The binder covers a mixed surface on an HMA domain-containing protein from a marine sediment metagenome. An acidic loop lies at one end, strands and short loops fill the middle, and helices bearing aliphatic and aromatic side chains lie at the other end. The binder is an 82-residue minibinder that lays two helices across this surface.

Target sequence: MAAIYGADNWCDDCAEAIRDDLRAHGKAPIDPGDEHSYDSDEFPKRAGDDEESDSPQHCAAGSKCLNARRLSDGTKIGLLFGELTSEGIEYVKAAIAEGGLVAEFWKAEYEEKGYSF

Starting binder: GPPLTPLQLFVLLFDAAQPAISRQVDAEAEAEFAEELAEAERDPELMQEYRDRRDEFRLQLRPLYRPPARRVIEDLVQRYFQ

Modelled complex:
Amino acid sequence: MAAIYGADNWCDDCAEAIRDDLRAHGKAPIDPGDEHSYDSDEFPKRAGDDEESDSPQHCAAGSKCLNARRLSDGTKIGLLFGELTSEGIEYVKAAIAEGGLVAEFWKAEYEEKGYSF
Amino acid sequence: GPPLTPLQLFVLLFDAAQPAISRQVDAEAEAEFAEELAEAERDPELMQEYRDRRDEFRLQLRPLYRPPARRVIEDLVQRYFQ
């Protein structure tokens, strides 16, 4: 699950921290459950339950993400592990073919979720 | 502290670039939807459709780890560890 705030995608916990801060400063909309009543630039909007994407998604909090995975080398990385569309699978395959640090990381994470590349 | 790993350095560099990448996504969405916004400003019933389409476009442009920025930063990391 993720939320949209501004130009960015946030994990649920980071989005809720943003909501808490906005509420504390009087910036929450009158009806947050009516997402048509406000702009995602003003207050986080929920993403749908079916998060299929054309590319891997990452929390905008980056290494400060409340759900950042700490890897064995100490790396903290803010990942959103949603589902991949057919285009998303091809995106990861292309990245693997090019090689690189991030492509190998994506490969490992999505293979754990059952994907094949 | 211990030396940074290549992935640690990549993440630090990409985190530092994040605000500029987000501004680029905003600029691209503004350019893409300028006409739709102008229509929605004249007809409030269209405003929600504009916002939904703009947000969907922003998500499709989600810039983190996009090939141009990713390749530049990975190349810098690789050169650092030569």

All structures and binding effects described here come from computation, and none from experiment. Each mutant carries two replacements, made in the best design so far and judged against it, so neither can be assigned the result alone.

Phe10Ser with Arg58Asn is predicted to be deleterious. In the binder's first helix, Phe10 rests on target Val102, which serine does not hold. In the second helix, Arg58 forms a salt bridge with target Asp41 and a hydrogen bond to the backbone of target Gly6; asparagine keeps only the contact with target Ala7. The binder shifts, and the starting design stays.

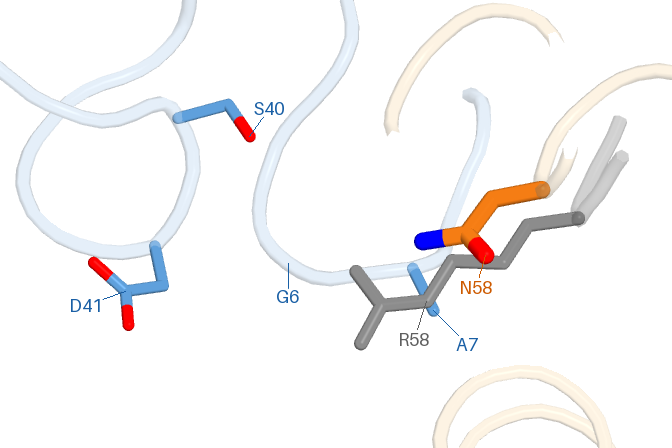
Arg58Asn near target Gly6, Ala7, Ser40 and Asp41, with the old side chain gray, the new one orange and target residues blue. In every panel, a dashed line is a polar contact in that particular model; the description keeps to bonds found in a majority of the models.

With Pro67Tyr and Arg70Lys, the modelled interaction gets much weaker. Tyrosine keeps proline's contact with target Tyr91 and adds a hydrogen bond to target Glu98. However, binder Arg70 pairs with that glutamate and lies against target Val102 and Trp106, whereas lysine only grazes the glutamate. Positive charge alone seems a poor substitute for arginine's reach and flat guanidinium group.

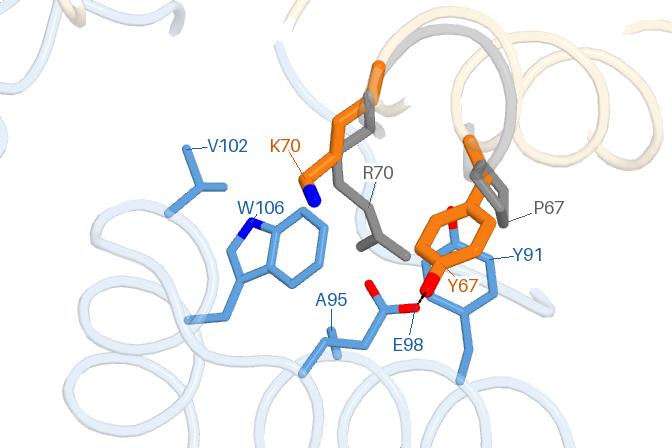
Pro67Tyr and Arg70Lys near target Tyr91, Glu98, Val102 and Trp106.

The mutant combining Arg51Tyr and Arg70His is far inferior by the score. Tyrosine still touches Asp39 in the target's acidic loop but cannot form arginine's salt bridge. Histidine keeps none of binder Arg70's contacts, perhaps because it is too short.

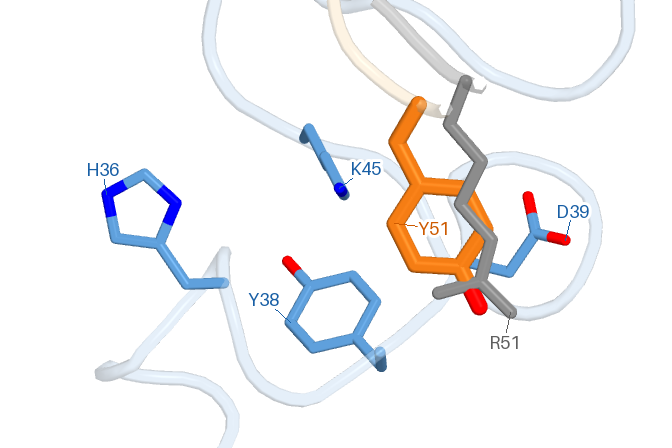
Arg51Tyr near target His36, Tyr38, Asp39 and Lys45.

Leu7Ala with Leu64Asp is predicted to impair binding severely. Binder residue 7 trades its contact with target Thr75 for one with target Leu101. Binder Leu64 lies against target His58, while aspartate finds no lasting partner. Both replacements remove hydrophobic bulk, a plausible source of the loss.

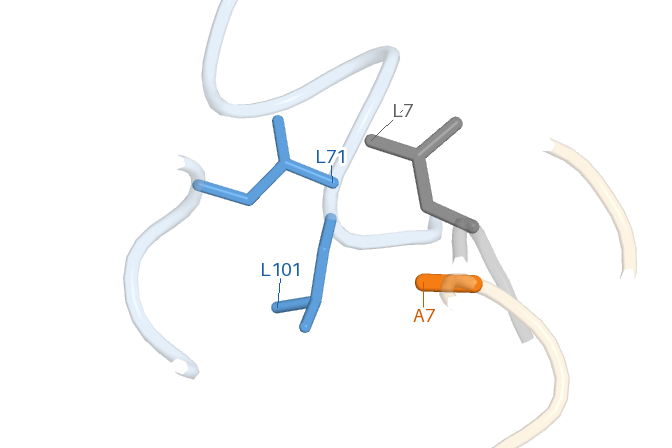
Leu7Ala near target Leu71 and Leu101, with the old binder superimposed on the new pose.

For Asp26Lys with Gln48His, predicted binding is stronger. In the binder's first helix, Asp26 merely brushes target Ala7; lysine lies along target Gly6 and Ala7 and forms a salt bridge with target Asp41. Reversing the charge beside an acidic loop is the likeliest explanation. Histidine stays against target His36 without glutamine's hydrogen bond, and binder Arg58 loses its backbone hydrogen bond. This mutant becomes the best design so far.

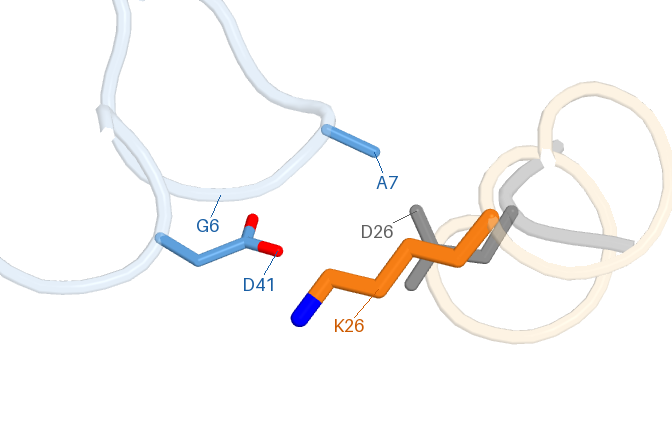
Asp26Lys near target Gly6, Ala7 and Asp41.

Gln8Arg with Lys26Leu is predicted to be strongly deleterious. Binder Gln8 normally hydrogen-bonds to the backbone of target Asp73 and touches target Gly74 and Thr75, and leucine cannot supply Lys26's salt bridge. The mutant has no reliable modelled placement, so its contacts are unknown.

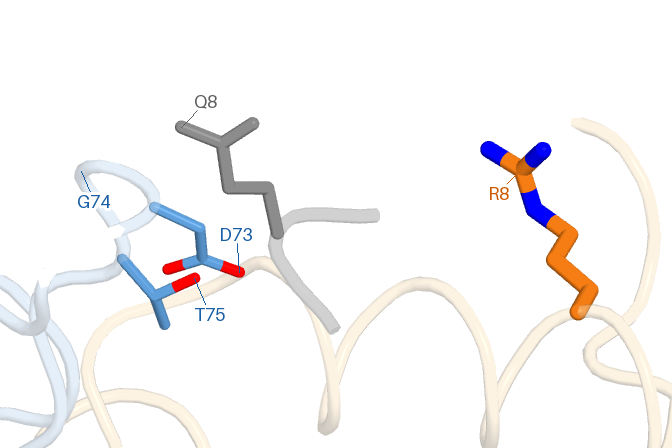
Gln8Arg near target Asp73, Gly74 and Thr75, with the mutant superimposed on the earlier design's pose.

With Val25Thr and Arg54Ser, predicted binding is far weaker, and the pose is again uncertain. Binder Val25 only skims target Ala7, but Arg54 forms salt bridges with target Asp39 and Asp41 and a hydrogen bond to target Ser40. Replacing it with a short, neutral serine probably matters more.

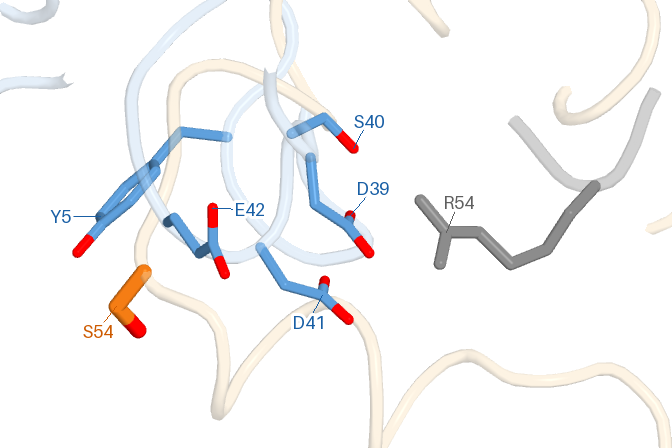
Arg54Ser near target Asp39, Ser40 and Asp41, with the mutant superimposed on the earlier design's pose.

Lys26Arg with Glu74Met makes the modelled interaction much weaker. Arginine retains the salt bridge to target Asp41 but loses the contacts with target Gly6 and Ala7. Binder Glu74, in the second helix, touches target Gly100 and hydrogen-bonds to the backbone of target Leu101 and Val102. A carboxylate suits exposed backbone NH groups, and methionine makes no stable contact there.

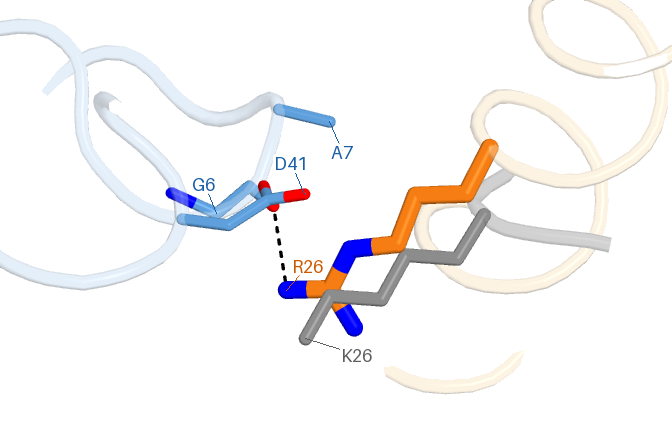
Lys26Arg near target Gly6, Ala7 and Asp41.

Asp55Ser with Glu74Lys is far inferior by the score. It removes both the binder aspartate that hydrogen-bonds to target Ser40 and the glutamate that engages the target's backbone. Lysine's side chain cannot accept hydrogen bonds, a possible cause, though the pose is too uncertain to tell.

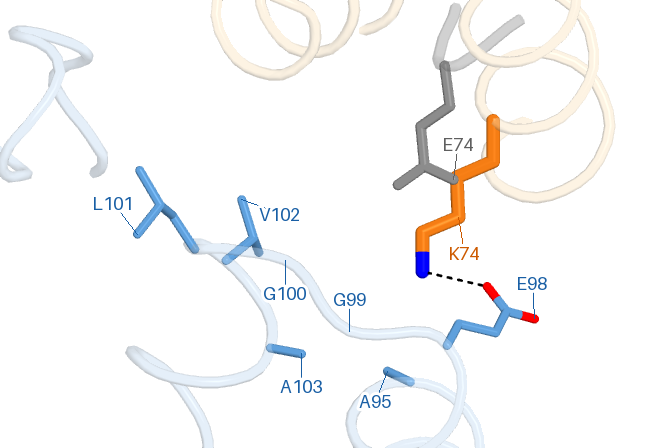
Glu74Lys near target Glu98, Gly100, Leu101 and Val102.

His48Gln with Glu74Ile is predicted to impair binding greatly. Glutamine regains its original hydrogen bond to target His36, but isoleucine makes none of Glu74's contacts. The binder's N-terminal region also loosens from target Asp73 and Thr75. As with methionine and lysine, the missing carboxylate is the likely problem.

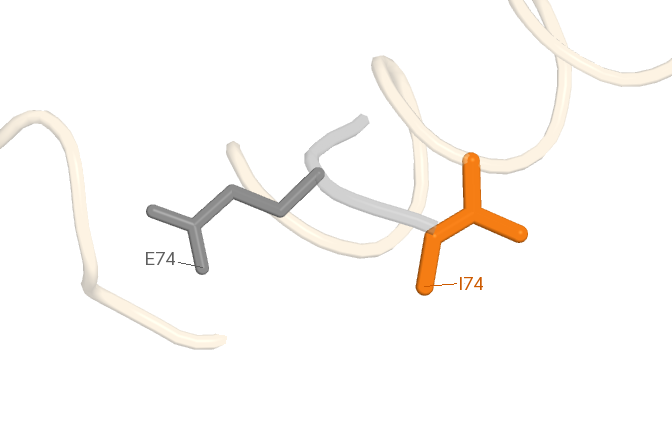
Glu74Ile, with the old binder superimposed on the new pose and no target residue close enough to draw.

For Val11Ile with Arg51Leu, predicted binding is weaker. Binder Val11 touches target Ser63 and Ile77, and the larger isoleucine keeps only Ile77. Leucine stays beside target Asp39 without the salt bridge. A new hydrogen bond from binder His48 to target His36 apparently does not compensate.

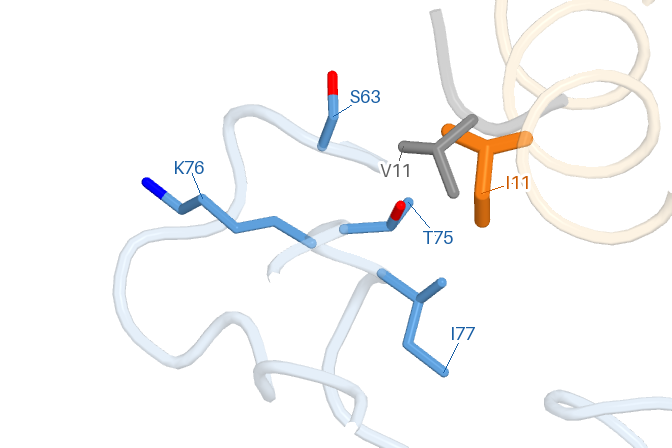
Val11Ile near target Ser63, Thr75 and Ile77.

Phe10Trp with Asp15Leu is predicted to be highly deleterious. Tryptophan loses phenylalanine's contact with target Val102. Binder Asp15 hydrogen-bonds to the side chain and backbone of target Ser63, whereas leucine settles against target His58, Ile77 and Val102. The binder shifts, its N-terminal region moving from target Asp73 and Thr75 toward Glu98, so the new hydrophobic contacts seem to come at the expense of the original fit.

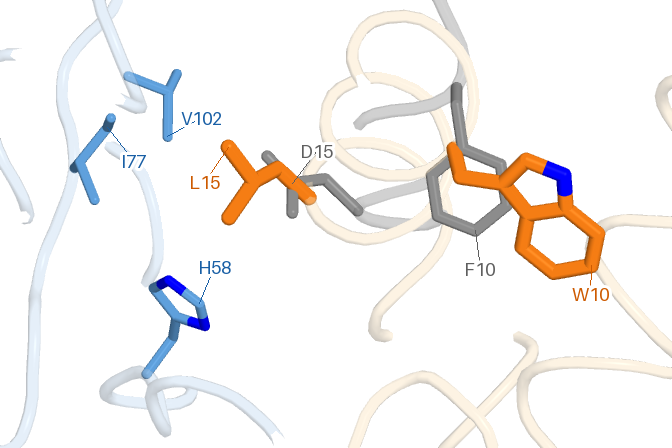
Phe10Trp and Asp15Leu near target His58, Ile77 and Val102, with the old binder superimposed on the new pose.

With Pro67Leu and Arg71Lys, the modelled interaction gets stronger. Proline, in the binder's second helix, only just reaches target Tyr91 by this stage; leucine sits against both that ring and target Ser55, and may fill the space better. Lysine preserves the salt bridge to target Glu98. The gain comes although binder Arg70 loses its own bridge to that glutamate and binder Leu64 leaves target His58. This mutant is now the best design so far.

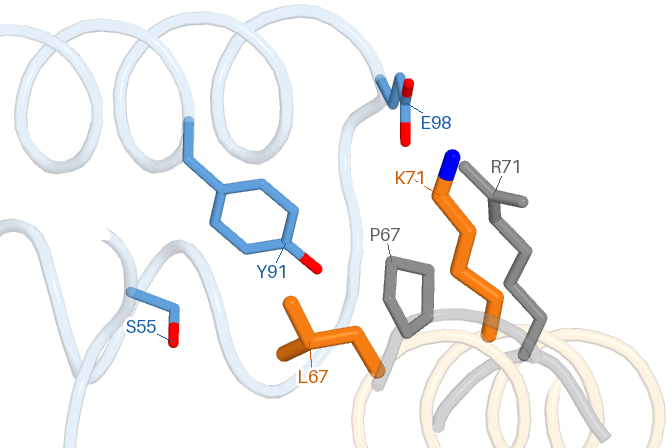
Pro67Leu and Arg71Lys near target Ser55, Tyr91 and Glu98.

His48Thr with Arg51His is far inferior by the score. Threonine still touches target His36. Histidine stays near target Asp39 but loses arginine's salt bridge and its contact with target Tyr38, as might be expected of a shorter, mostly neutral side chain.

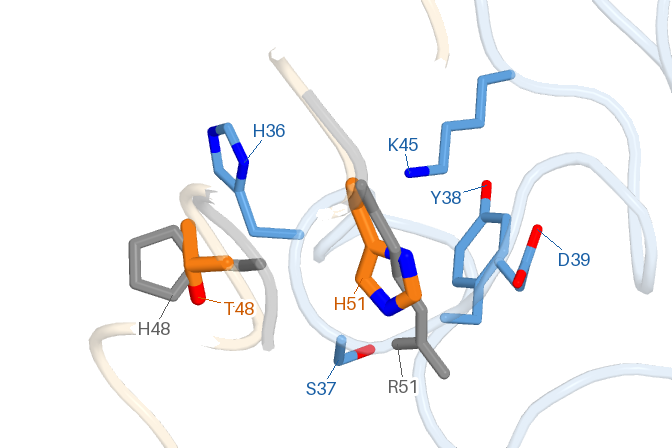
His48Thr and Arg51His near target His36, Tyr38 and Asp39.

For Arg54His with Asp55Asn, predicted binding is much weaker, and no dependable pose emerges. Both original binder residues hydrogen-bond to target Ser40, and Arg54 also pairs with the aspartates flanking it. Histidine, like serine before it, probably lacks the reach and charge to do this.

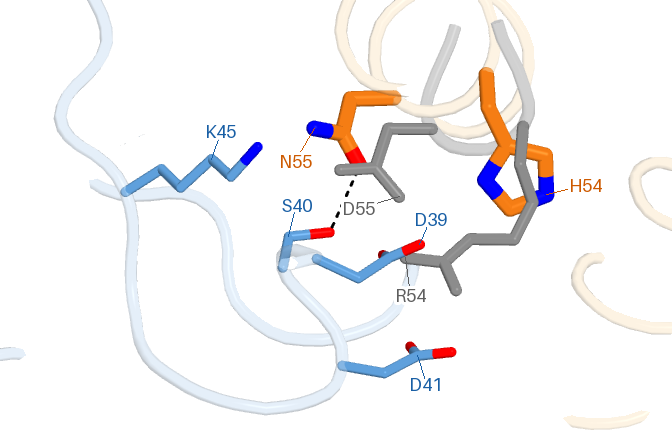
Arg54His and Asp55Asn near target Asp39, Ser40, Asp41 and Lys45.

Arg51Gln with Gln78Asn is predicted to impair binding sharply. The new glutamine touches target Asp39 and hydrogen-bonds to target Lys45 but, like the other substitutes for Arg51, makes no salt bridge. Asparagine gives up a marginal contact with target Gly99, and binder Lys71 loses its pairing with target Glu98.

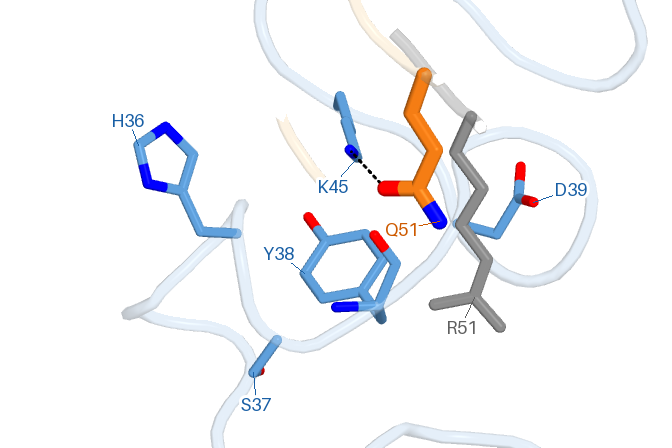
Arg51Gln near target Tyr38, Asp39 and Lys45.

With Phe10Asp and Gln78Thr, the modelled interaction gets far weaker. Binder Phe10 now covers target Leu101 and Val102, a nonpolar patch ill suited to a carboxylate, and neither new residue holds a contact. Since serine and tryptophan also lose contact at position 10, both size and hydrophobicity appear to count. Binder Lys26's salt bridge disappears too.

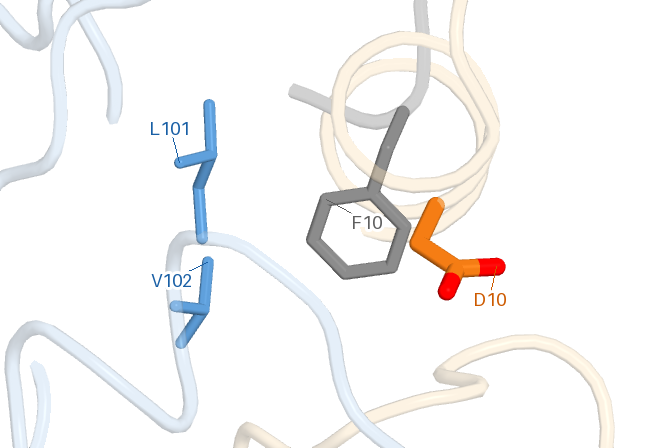
Phe10Asp near target Leu101 and Val102.

Leu7Val with Leu59Phe is predicted to be strongly deleterious. Binder Leu7 spans target Thr75 and Leu101, while the shorter valine only grazes target Leu71 and Leu101. Binder Leu59 rests on target Ile4; phenylalanine instead meets target Asn9 and Glu51, with a backbone hydrogen bond to target Gln57. Binder Lys26 and Gln8 lose polar contacts, suggesting that the altered sizes disturb the wider fit.

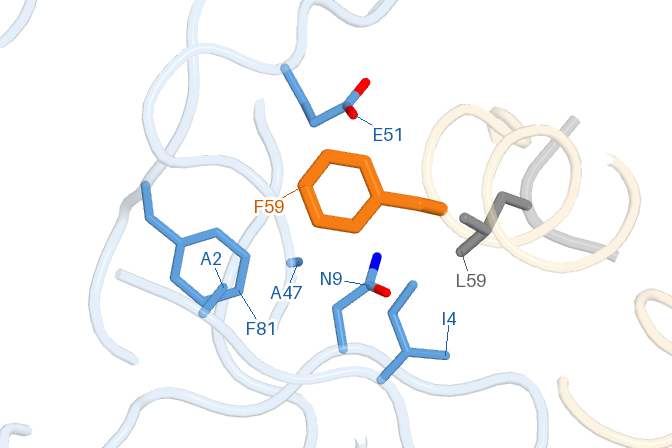
Leu59Phe near target Ile4, Asn9 and Glu51.

The best design overall carries Asp26Lys, Gln48His, Pro67Leu and Arg71Lys. It is far superior to the starting binder by the score, and its interface is predicted with confidence.

Final binder: GPPLTPLQLFVLLFDAAQPAISRQVKAEAEAEFAEELAEAERDPELMHEYRDRRDEFRLQLRPLYRLPARKVIEDLVQRYFQ

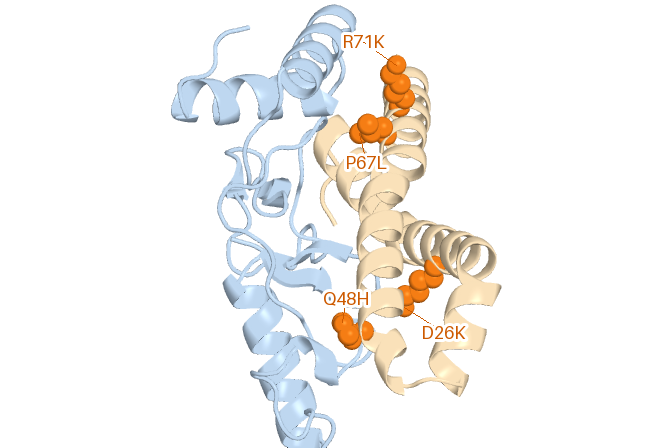
The final complex, with the target pale blue, the binder pale orange and side chains that differ from the start as orange spheres.

The predictions favor long, positive side chains facing the target's acidic loop: binder Lys26, Arg51, Arg54 and Arg58 against target Asp39 and Asp41. They also favor carboxylates where the target offers hydrogen-bond donors: binder Glu74 at the backbone of target Leu101, Asp15 at target Ser63 and Asp55 at target Ser40. Binder Gln8 adds a hydrogen bond to the backbone of target Asp73.

The nonpolar contacts appear to need closely matched sizes: binder Leu7 and Phe10 over target Thr75, Leu101 and Val102, Leu59 on target Ile4, and Leu67 against target Tyr91. Binder Arg70 is favored beside target Trp106, while either lysine or arginine at 71 can pair with target Glu98.

With the caution that every replacement was tested in a pair, the predictions argue against removing the positive charges facing the acidic loop, putting a hydrophobic or basic residue at binder position 74, shortening Leu7 or Arg70, and making Phe10 polar or larger.